Nanobody variants against a bacterial NIPSNAP family protein

The target is a bacterial NIPSNAP family protein.

Target sequence: MQNQVIEILQYRLKPQSGQTFHQIMREISVPLHKQHGIDVIAYGNSLHDIDSYYLIRAFETETKLQQQLDAFYASDDWRDGPRESIIRLIESSLKSVIMLPTQAIHALRNHYPQ

Starting nanobody, numbered sequentially along the chain: EVQLVESGGGLVQPGGSLRLSCAASGFLVEFYTMYWVRQAPGKGLEWVSEINHLGSSTKYPDSVKGRFTISRDNAKNTLYLQMNSLRPEDTAVYYCAKGKEGSRGREIDYRGQGTLVTVSS

Backbone model:
């Protein structure tokens, strides 16, 4: 049984910014993740509060998670692209890093079709 | 409103240690390059440590390298400077500083009021 590492990010957004934040994520940030080989499993506004936001990304290992994200956030594509428009809307962030079987990740991805 | 509040300064003997703290509000330290800078009496600002916006790289000038350590606690939104083997020439007001948005150099857009460190017998 093959496992992958999952990072679950939860953002608290500034009031009334959830729709704008999601537009930036969908149109710019998530495509940029794909361009850089980062696997975004699921993302969106929380059902309970549009200004609460989740982002779930998958990696082969914890070491790869750190290496890939460090490279991505240091890249000119990120720093000259969506970085400032995204971080100005975040009031707080919280993350968990867990391990899941590949089948569970597949089910998660199919539950939140884009 | 961006605010940076330094604490932990004081009088210490040569060879001693101090740990400075910087409580940040109005922004998240985890998204910005953060600095400690100091100003000795009658001198200009001197850069003494840097932690990059990822927390993956720290830098120091030769004058403090091996003696000072910058760190941060993202959950508390707080920056630290551990100062060991203090010397009289380390006497200064120490400021916590936020890197300027979009800058790739050491440009600063906000700093605190500072905390005085006096190294004297």

All structures and outcomes described here are computed predictions, and none rests on a measurement of binding.

1. The first candidate carries Glu30Met and Phe31Arg in CDR1 and Leu54Ile in CDR2. In the starting binder, Glu30 grazes target Ser93 and Leu54 rests against target Asp70 and Tyr73. Phe31 lies on target Ile87 and Ile90, with its backbone hydrogen-bonded to target Arg83. The candidate is predicted to bind worse than the start, which is retained. No reliable pose emerges, but placing a charged arginine against two aliphatic side chains is a plausible cost.

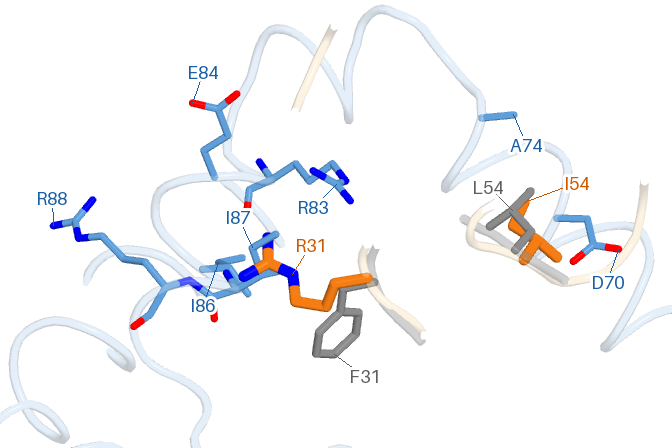
Phe31Arg and Leu54Ile are overlaid on the earlier pose near target Asp70, Ala74, Arg83 and Ile87, with old side chains gray, new ones orange and target residues blue. These views use one predicted model apiece and draw its polar contacts as dashes; only those that persist from model to model count as bonds in the text.

2. Leu28Asp, Leu54Phe and Gly102Lys alter one position in each CDR. Leu28 touches target Ser92, Leu54 meets target Asp70 and Tyr73, and Gly102 just reaches target Glu84. This combination is inferior by the score to the start. The model cannot place it with confidence, so contacts do not tell whether the new charges or the larger ring are responsible.

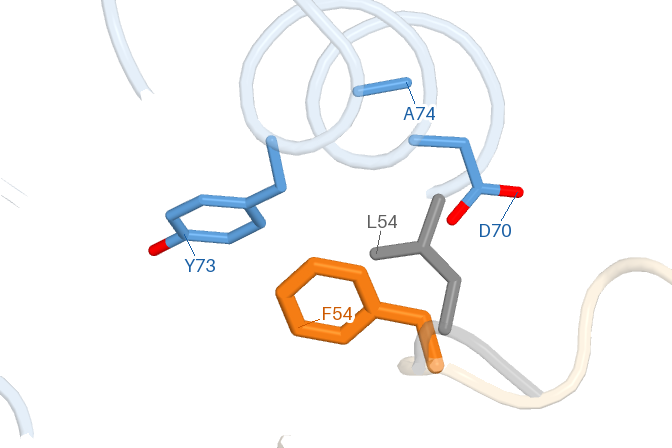
Leu54Phe is overlaid on the earlier pose beside target Asp70, Tyr73 and Ala74.

3. His53Asp in CDR2 is paired with Glu101Asn in CDR3. His53 hydrogen-bonds to the backbone of target Tyr73 and leans on target Arg79, while Glu101 lies against the similarly charged target Glu84. The pair is computed to be strongly favorable and is carried forward in the best design so far. Asp53 forms salt bridges with target Arg79 and Arg83, and Asn101 only brushes Glu84. Elsewhere, binder Leu54 trades target Asp70 for Ala74, and binder Arg104 loses both its salt bridge to target Asp76 and its proximity to Arg79. The gain probably reflects better charge matching, with an acid added beside arginines and another withdrawn from a glutamate, though the two contributions cannot be separated.

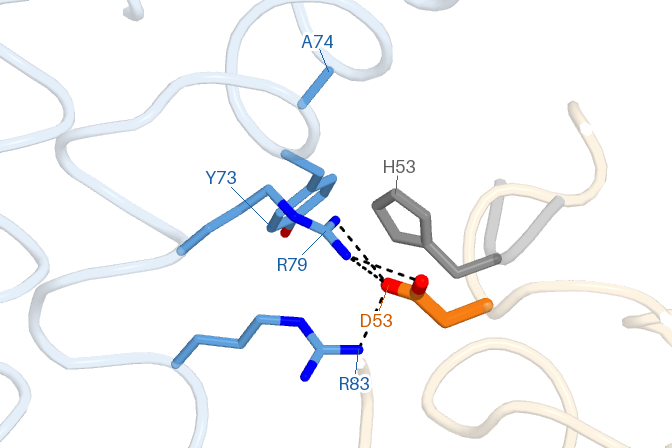
His53Asp is shown with target Tyr73, Ala74, Arg79 and Arg83.

4. Asp53Tyr replaces the carboxylate that bridges target Arg79 and Arg83, and Gly105Arg changes a CDR3 residue with no persistent contact. Relative to candidate 3, the mutations are predicted to impair binding severely. The pose is uncertain. Tyrosine cannot form the salt bridges, and an added positive charge may be unwelcome near the target's arginines.

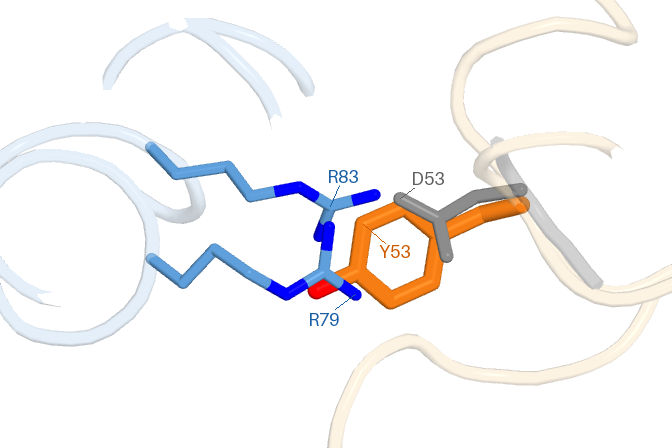
Asp53Tyr is overlaid on the earlier pose beside target Arg79 and Arg83.

5. Two glycines change in Gly26Glu and Gly102Pro. Gly26, in CDR1, lightly touches target Ile90 and Glu91, as Gly102 does target Arg83 and Glu84. The result is predicted to be deleterious. Glu26 now sits close to target Glu91, and Pro102 makes no lasting contact. Repulsion between the carboxylates is a likely penalty, and proline may also restrict the shape of CDR3.

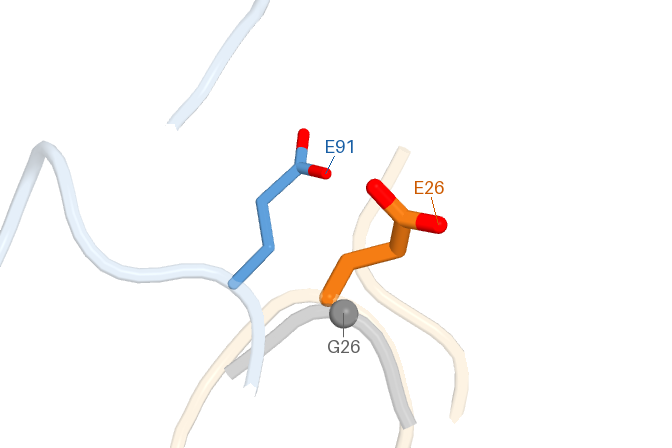
Gly26Glu is shown with target Glu91.

6. The next candidate combines Leu54Ile with Ser103Tyr in CDR3. Leu54 lies against target Tyr73 and Ala74, whereas Ser103 has no regular partner. By the score, the candidate is far inferior to the best design so far. Tyr103 settles against target Arg79 and Arg83 and hydrogen-bonds to the Arg79 backbone and to target Asp80, but Ile54 loses steady contact. Isoleucine branches nearer the backbone and may fit this helical surface poorly, or the tyrosine may disturb the arginines that serve binder Asp53. New contacts need not add up to a better interface.

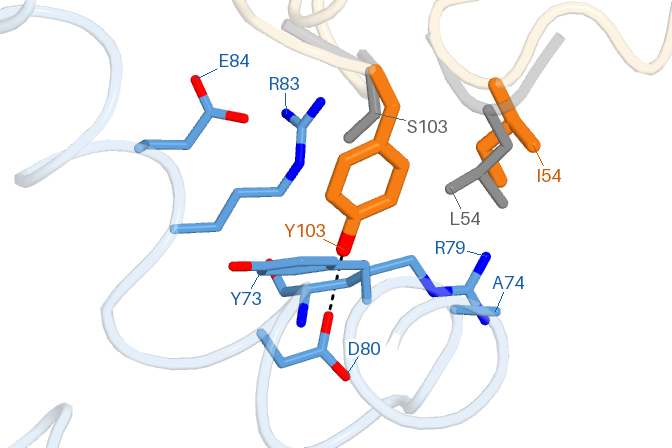
Leu54Ile and Ser103Tyr are shown with target Tyr73, Ala74, Arg79, Asp80 and Arg83.

7. Gly26Tyr and Phe27Leu in CDR1 accompany Asp53Leu. Gly26 skims target Ile90 and Glu91, Phe27 shares a main-chain hydrogen bond with that glutamate, and Asp53 pairs with target Arg79 and Arg83. The set is computed to be highly unfavorable. Although no dependable pose is available, the result echoes candidate 4 and suggests that the charge at 53 matters: leucine resembles aspartate in shape but offers the arginines no counterion.

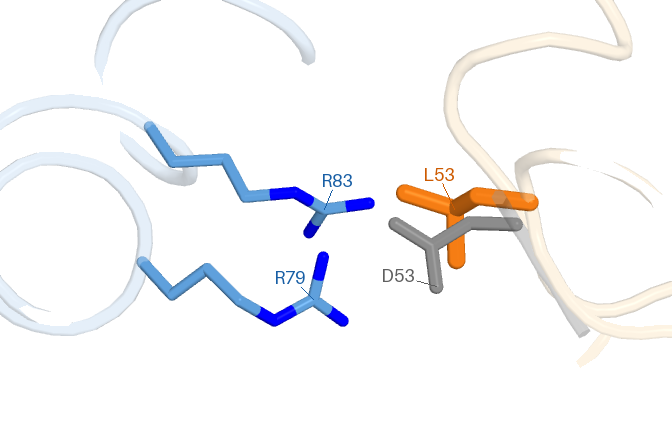
Asp53Leu is overlaid on the earlier pose beside target Arg79 and Arg83.

8. Tyr32Lys in CDR1 and Leu54Asp each introduce a charge. Tyr32 covers target Ile87 and hydrogen-bonds to its backbone, and Leu54 contacts target Tyr73 and Ala74. This candidate is predicted to bind much worse. Its placement is unresolved, but lysine seems a poor substitute for a ring lying on isoleucine, and Asp54 would bring a carboxylate to a largely nonpolar patch near target Asp70.

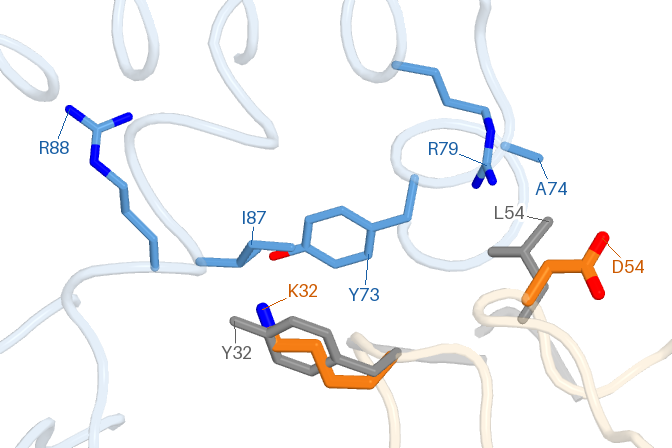
Leu54Asp and Tyr32Lys are overlaid on the earlier pose near target Tyr73, Ala74, Ile87 and Arg88.

9. Phe27Leu and Tyr32Asp replace two CDR1 aromatics. Phe27 is linked backbone to backbone with target Glu91, and Tyr32 engages target Ile87 through packing and a hydrogen bond. The mutations are predicted to impair binding. The nanobody adopts a different pose, in which Leu27 grazes target Ser92, Ser93 and Leu94 and Asp32 has no stable partner. One or both rings probably help hold CDR1 in register.

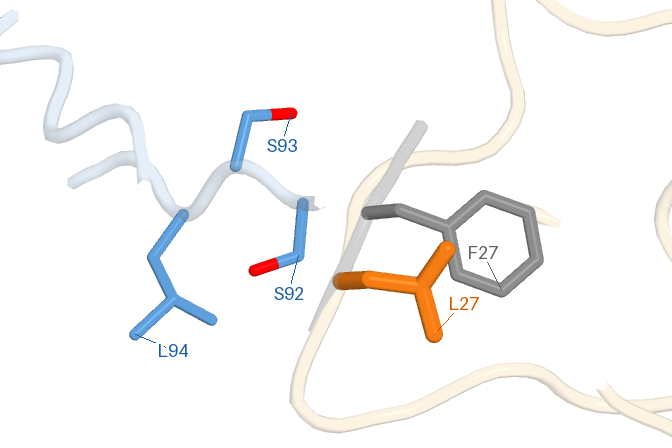
Phe27Leu is shown with target Ser92, Ser93 and Leu94, with the old binder overlaid on the new pose.

10. Leu28Lys and Leu54Phe exchange two leucines, the first resting on target Ile90, Ser92 and Ser93 and the second on target Tyr73 and Ala74. The pair is predicted to be roughly neutral, and candidate 3 remains the best design so far. In a shifted pose, Lys28 hydrogen-bonds to the backbone of target Glu91, and Phe54 nestles against target Tyr73, Trp78 and Ile87. Binder Glu30 gains a hydrogen bond to target Ser93, as binder Asn52 and Ser57 do to target Asp70. The new arrangement appears to be worth about as much as the old.

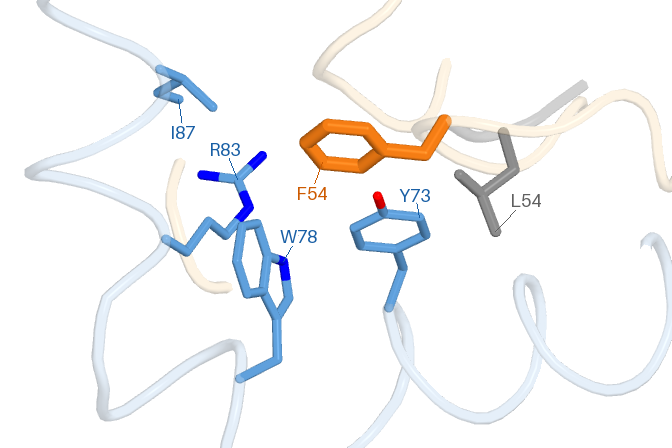
Leu54Phe is shown with target Tyr73, Trp78, Arg83 and Ile87, with the old binder overlaid on the new pose.

11. Leu54Tyr, Gly102Ile and Ser103Trp all enlarge their residues. Beforehand, Leu54 meets target Tyr73 and Ala74, Gly102 brushes target Arg83 and Glu84, and Ser103 has no consistent contact. The candidate is markedly inferior by the score. No convincing pose is found, so crowding against the target's helical surface is only a possible explanation.

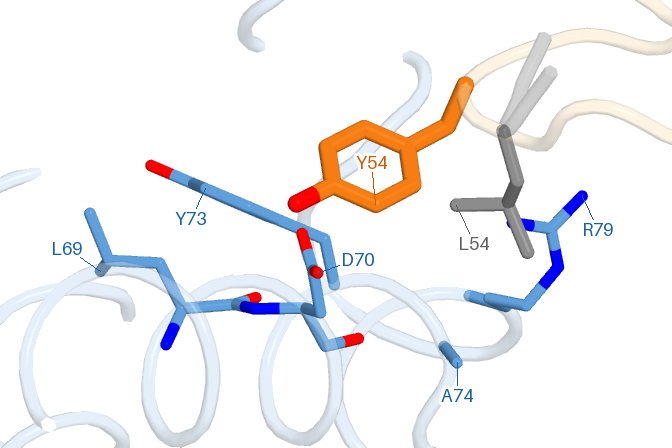
Leu54Tyr is overlaid on the earlier pose near target Leu69, Asp70, Tyr73, Ala74 and Arg79.

12. Leu28Val, Leu54Met and Asn101Gly span the three CDRs. Leu28 lies on target Ile90, Ser92 and Ser93, Leu54 lies on target Tyr73 and Ala74, and Asn101 scarcely reaches target Glu84. Together they are predicted to be highly beneficial, and all three pass into the best design so far. Val28 keeps both serine contacts, Met54 fits against target Asp70 and Tyr73, and the Gly101 backbone hydrogen-bonds to target Arg83. Glycine may let the main chain approach the arginine, while flexible methionine and compact valine may follow their surfaces more closely. No single mutation can be given the credit.

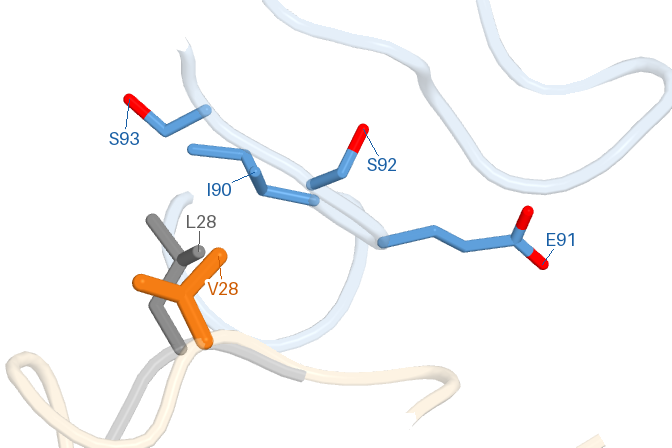
Leu28Val is shown with target Ile90, Glu91, Ser92 and Ser93.

13. Val28Asn, Gly101Asn and Arg104Gly are applied to candidate 12. There, Val28 touches target Ser92 and Ser93, the Gly101 backbone bonds to target Arg83, and Arg104 has no steady partner. The change is computed to be strongly unfavorable. Asn28 stays on Ser92 and hydrogen-bonds to Ser93, Asn101 merely grazes target Glu84, and Gly104 remains unengaged. Binder Met54 also loses target Asp70. That loss and the missing backbone bond to Arg83 plausibly outweigh the new polar contact.

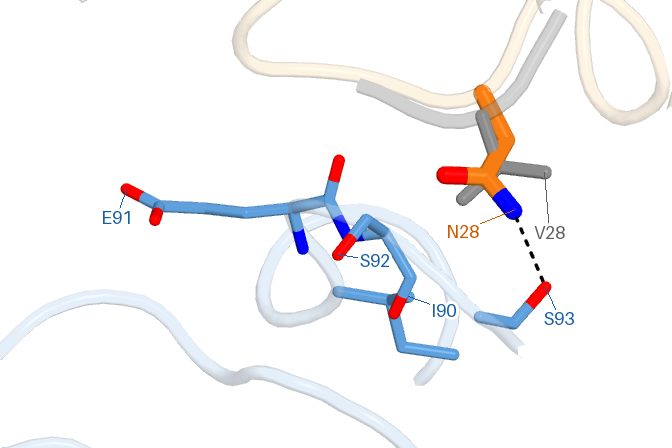
Val28Asn is shown with target Ile90, Glu91, Ser92 and Ser93.

14. Val28Arg, Phe31Tyr and Tyr32Trp all fall in CDR1. Val28 sits on target Ser92 and Ser93, Phe31 on target Ile87 and Ile90, and Tyr32 on the same Ile87. The candidate is predicted to bind far worse than the best design so far. It has no trustworthy pose, but the fit around the isoleucines may be too close for an extra hydroxyl or a larger ring. The arginine could equally contribute.

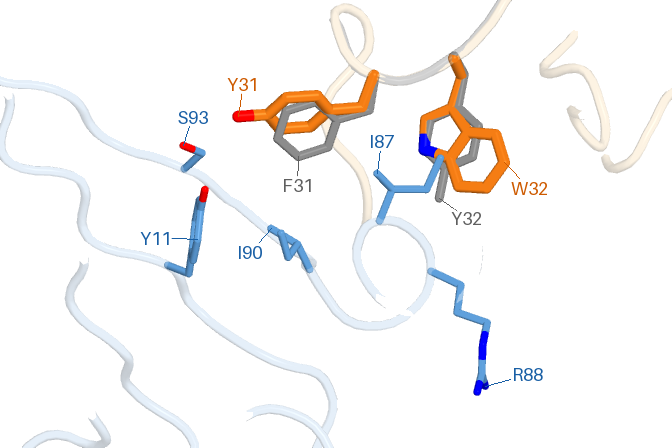
Phe31Tyr and Tyr32Trp are overlaid on the earlier pose near target Tyr11, Ile87, Arg88 and Ile90.

15. Gly26Tyr and Val28Met are combined with Gly101Asn. Gly26 lies at the fringe of target Ile90 and Glu91, Val28 contacts target Ser92 and Ser93, and Gly101 bonds to target Arg83. The score places this candidate as greatly inferior. Tyr26 remains peripheral, Met28 extends to Ile90 as well as the serines, and Asn101 rests on target Glu84 without the bond to Arg83. Binder Met54 moves from target Asp70 to Ala74. The parallel with candidate 13 suggests that replacing Gly101 is costly.

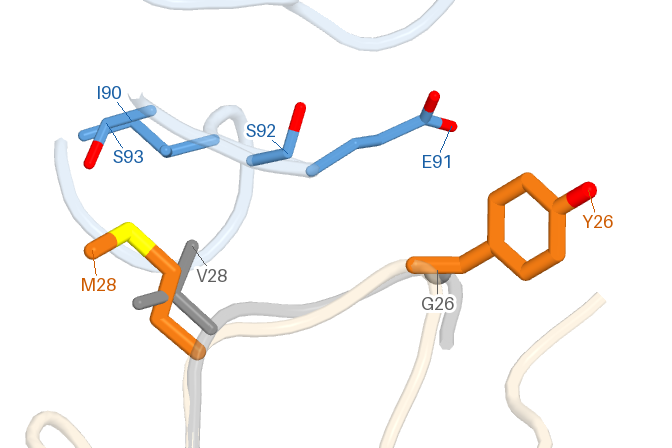
Val28Met and Gly26Tyr are shown with target Ile90, Glu91, Ser92 and Ser93.

16. Val28Asn comes with two reversions, Met54Leu and Gly101Asn. The outgoing valine meets target Ser92 and Ser93, the methionine target Asp70 and Tyr73, and the glycine target Arg83. The trio is predicted to be severely deleterious. The complex is too uncertain to supply contacts, but all three residues introduced in candidate 12 are gone, and presumably their joint advantage with them.

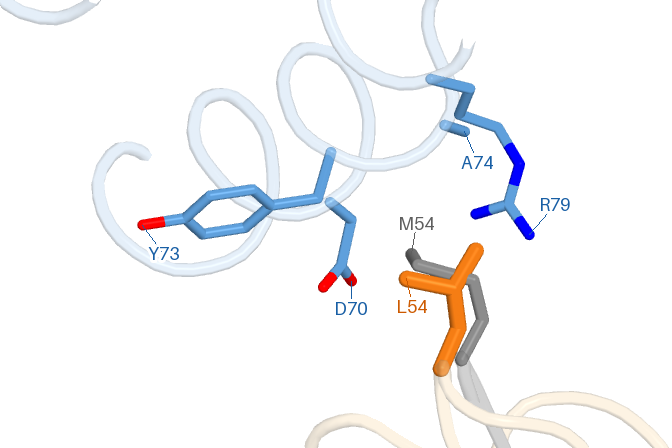
Met54Leu is shown with target Asp70, Tyr73, Ala74 and Arg79.

17. Phe31Leu and Tyr32Ile make two aromatics aliphatic, and Asp53Glu lengthens an acid. Both rings cover target Ile87, Phe31 also reaches target Ile90, and Asp53 bridges target Arg79 and Arg83. These mutations are predicted to impair binding greatly. The pose shifts, leaving Leu31 against target Tyr73 and Ile87 and Ile32 against Ile87, both without their predecessors' hydrogen bonds. Glu53 pairs only with Arg79, and binder Val28 leaves target Ser92 and Ser93. Preserving hydrophobicity and charge is apparently insufficient when shape and reach change.

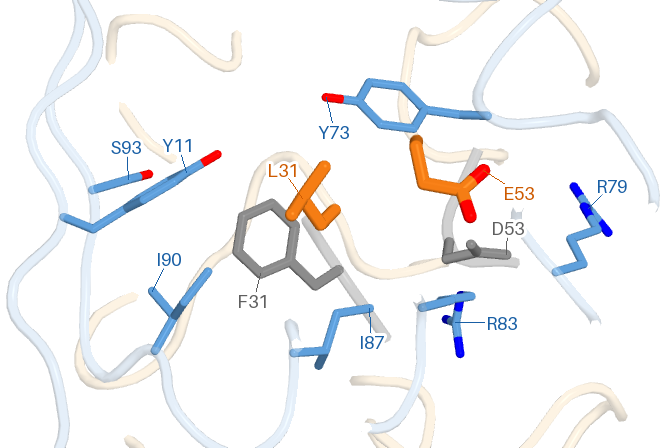
Phe31Leu and Asp53Glu are shown with target Tyr73, Arg79, Arg83, Ile87 and Ile90.

18. Asp53Tyr and Gly101Asn alter two partners of target Arg83: the aspartate that also pairs with target Arg79, and the glycine that bonds through its backbone. The pair is computed to be very unfavorable. In a displaced pose, Tyr53 lies against target Tyr73 and Arg83 and bonds to the Tyr73 backbone, while Asn101 hydrogen-bonds to target Arg83 and Glu84. Binder Arg104 regains its salt bridge to target Asp76 but presses on the like-charged Arg79. In CDR1, Phe27 and Tyr32 lose their hydrogen bonds and Val28 loses target Ser93. The new contacts seem unable to repay these losses and that of the Asp53 salt bridges.

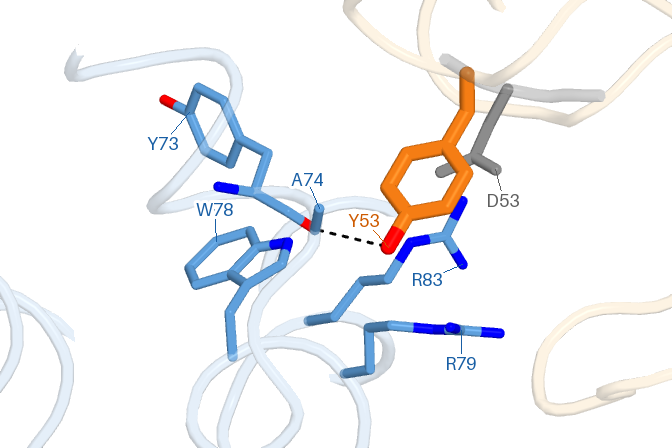
Asp53Tyr is shown with target Tyr73, Ala74, Trp78, Arg79 and Arg83.

19. Val28Leu and Phe31Arg change the valine on target Ser92 and Ser93 and the ring on target Ile87 and Ile90. This candidate is predicted to bind much worse than the best design so far. Leu28 touches both serines and Ile90. Arg31 retains the backbone hydrogen bond to target Arg83 and the contact with Ile87, but loses Ile90. As in candidate 1, a charged group probably cannot replace a phenyl ring on this nonpolar patch, although the leucine may share the cost.

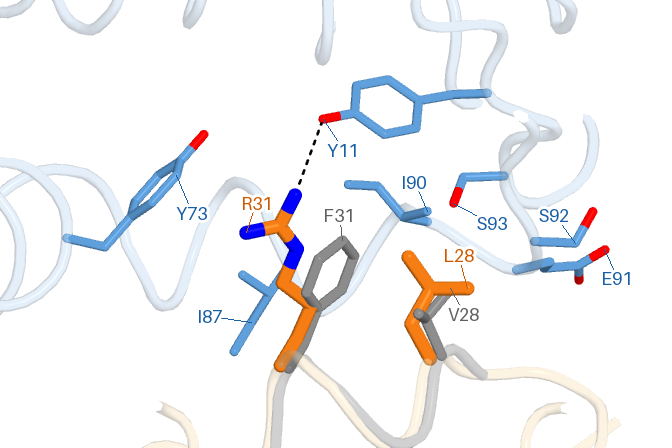
Phe31Arg and Val28Leu are shown with target Tyr73, Ile87, Ile90, Ser92 and Ser93.

The best design overall is candidate 12, which differs from the start by Leu28Val, His53Asp, Leu54Met and Glu101Gly. It is far superior to the start by the score, and its interface is modelled with confidence.

Final sequence: EVQLVESGGGLVQPGGSLRLSCAASGFVVEFYTMYWVRQAPGKGLEWVSEINDMGSSTKYPDSVKGRFTISRDNAKNTLYLQMNSLRPEDTAVYYCAKGKGGSRGREIDYRGQGTLVTVSS

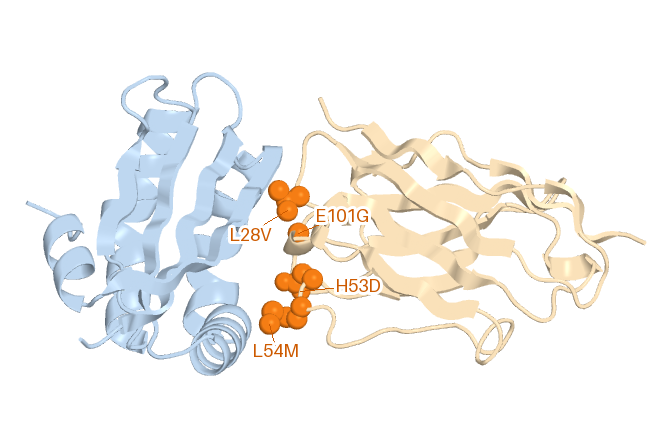
The whole final complex is shown with the target pale blue, the binder pale orange and the side chains that differ from the start as orange spheres.

Because the mutations come in groups, the preference at each position is an inference. The predictions favor a short acid, aspartate, at binder position 53 to engage both target Arg79 and Arg83. They favor glycine at 101, whose backbone also reaches Arg83, and methionine at 54 against target Asp70 and Tyr73, where leucine and phenylalanine are accommodated in some settings. In CDR1 they favor Phe31 over target Ile87 and Ile90, Tyr32 on Ile87, a compact valine at 28 beside target Ser92 and Ser93, and a Phe27 backbone placed to bond with target Glu91.

The predictions disfavor acids next to target Glu84 or Glu91, charged residues at binder positions 31, 32 and 54, reshaping of the rings at 31 and 32, and removal or lengthening of the acid at 53. Added bulk at 26, 102 or 103 appears only in candidates predicted to bind worse. Overall, they favor matched charge at the target's arginines and close nonpolar fit at its isoleucines over extra contacts at the rim.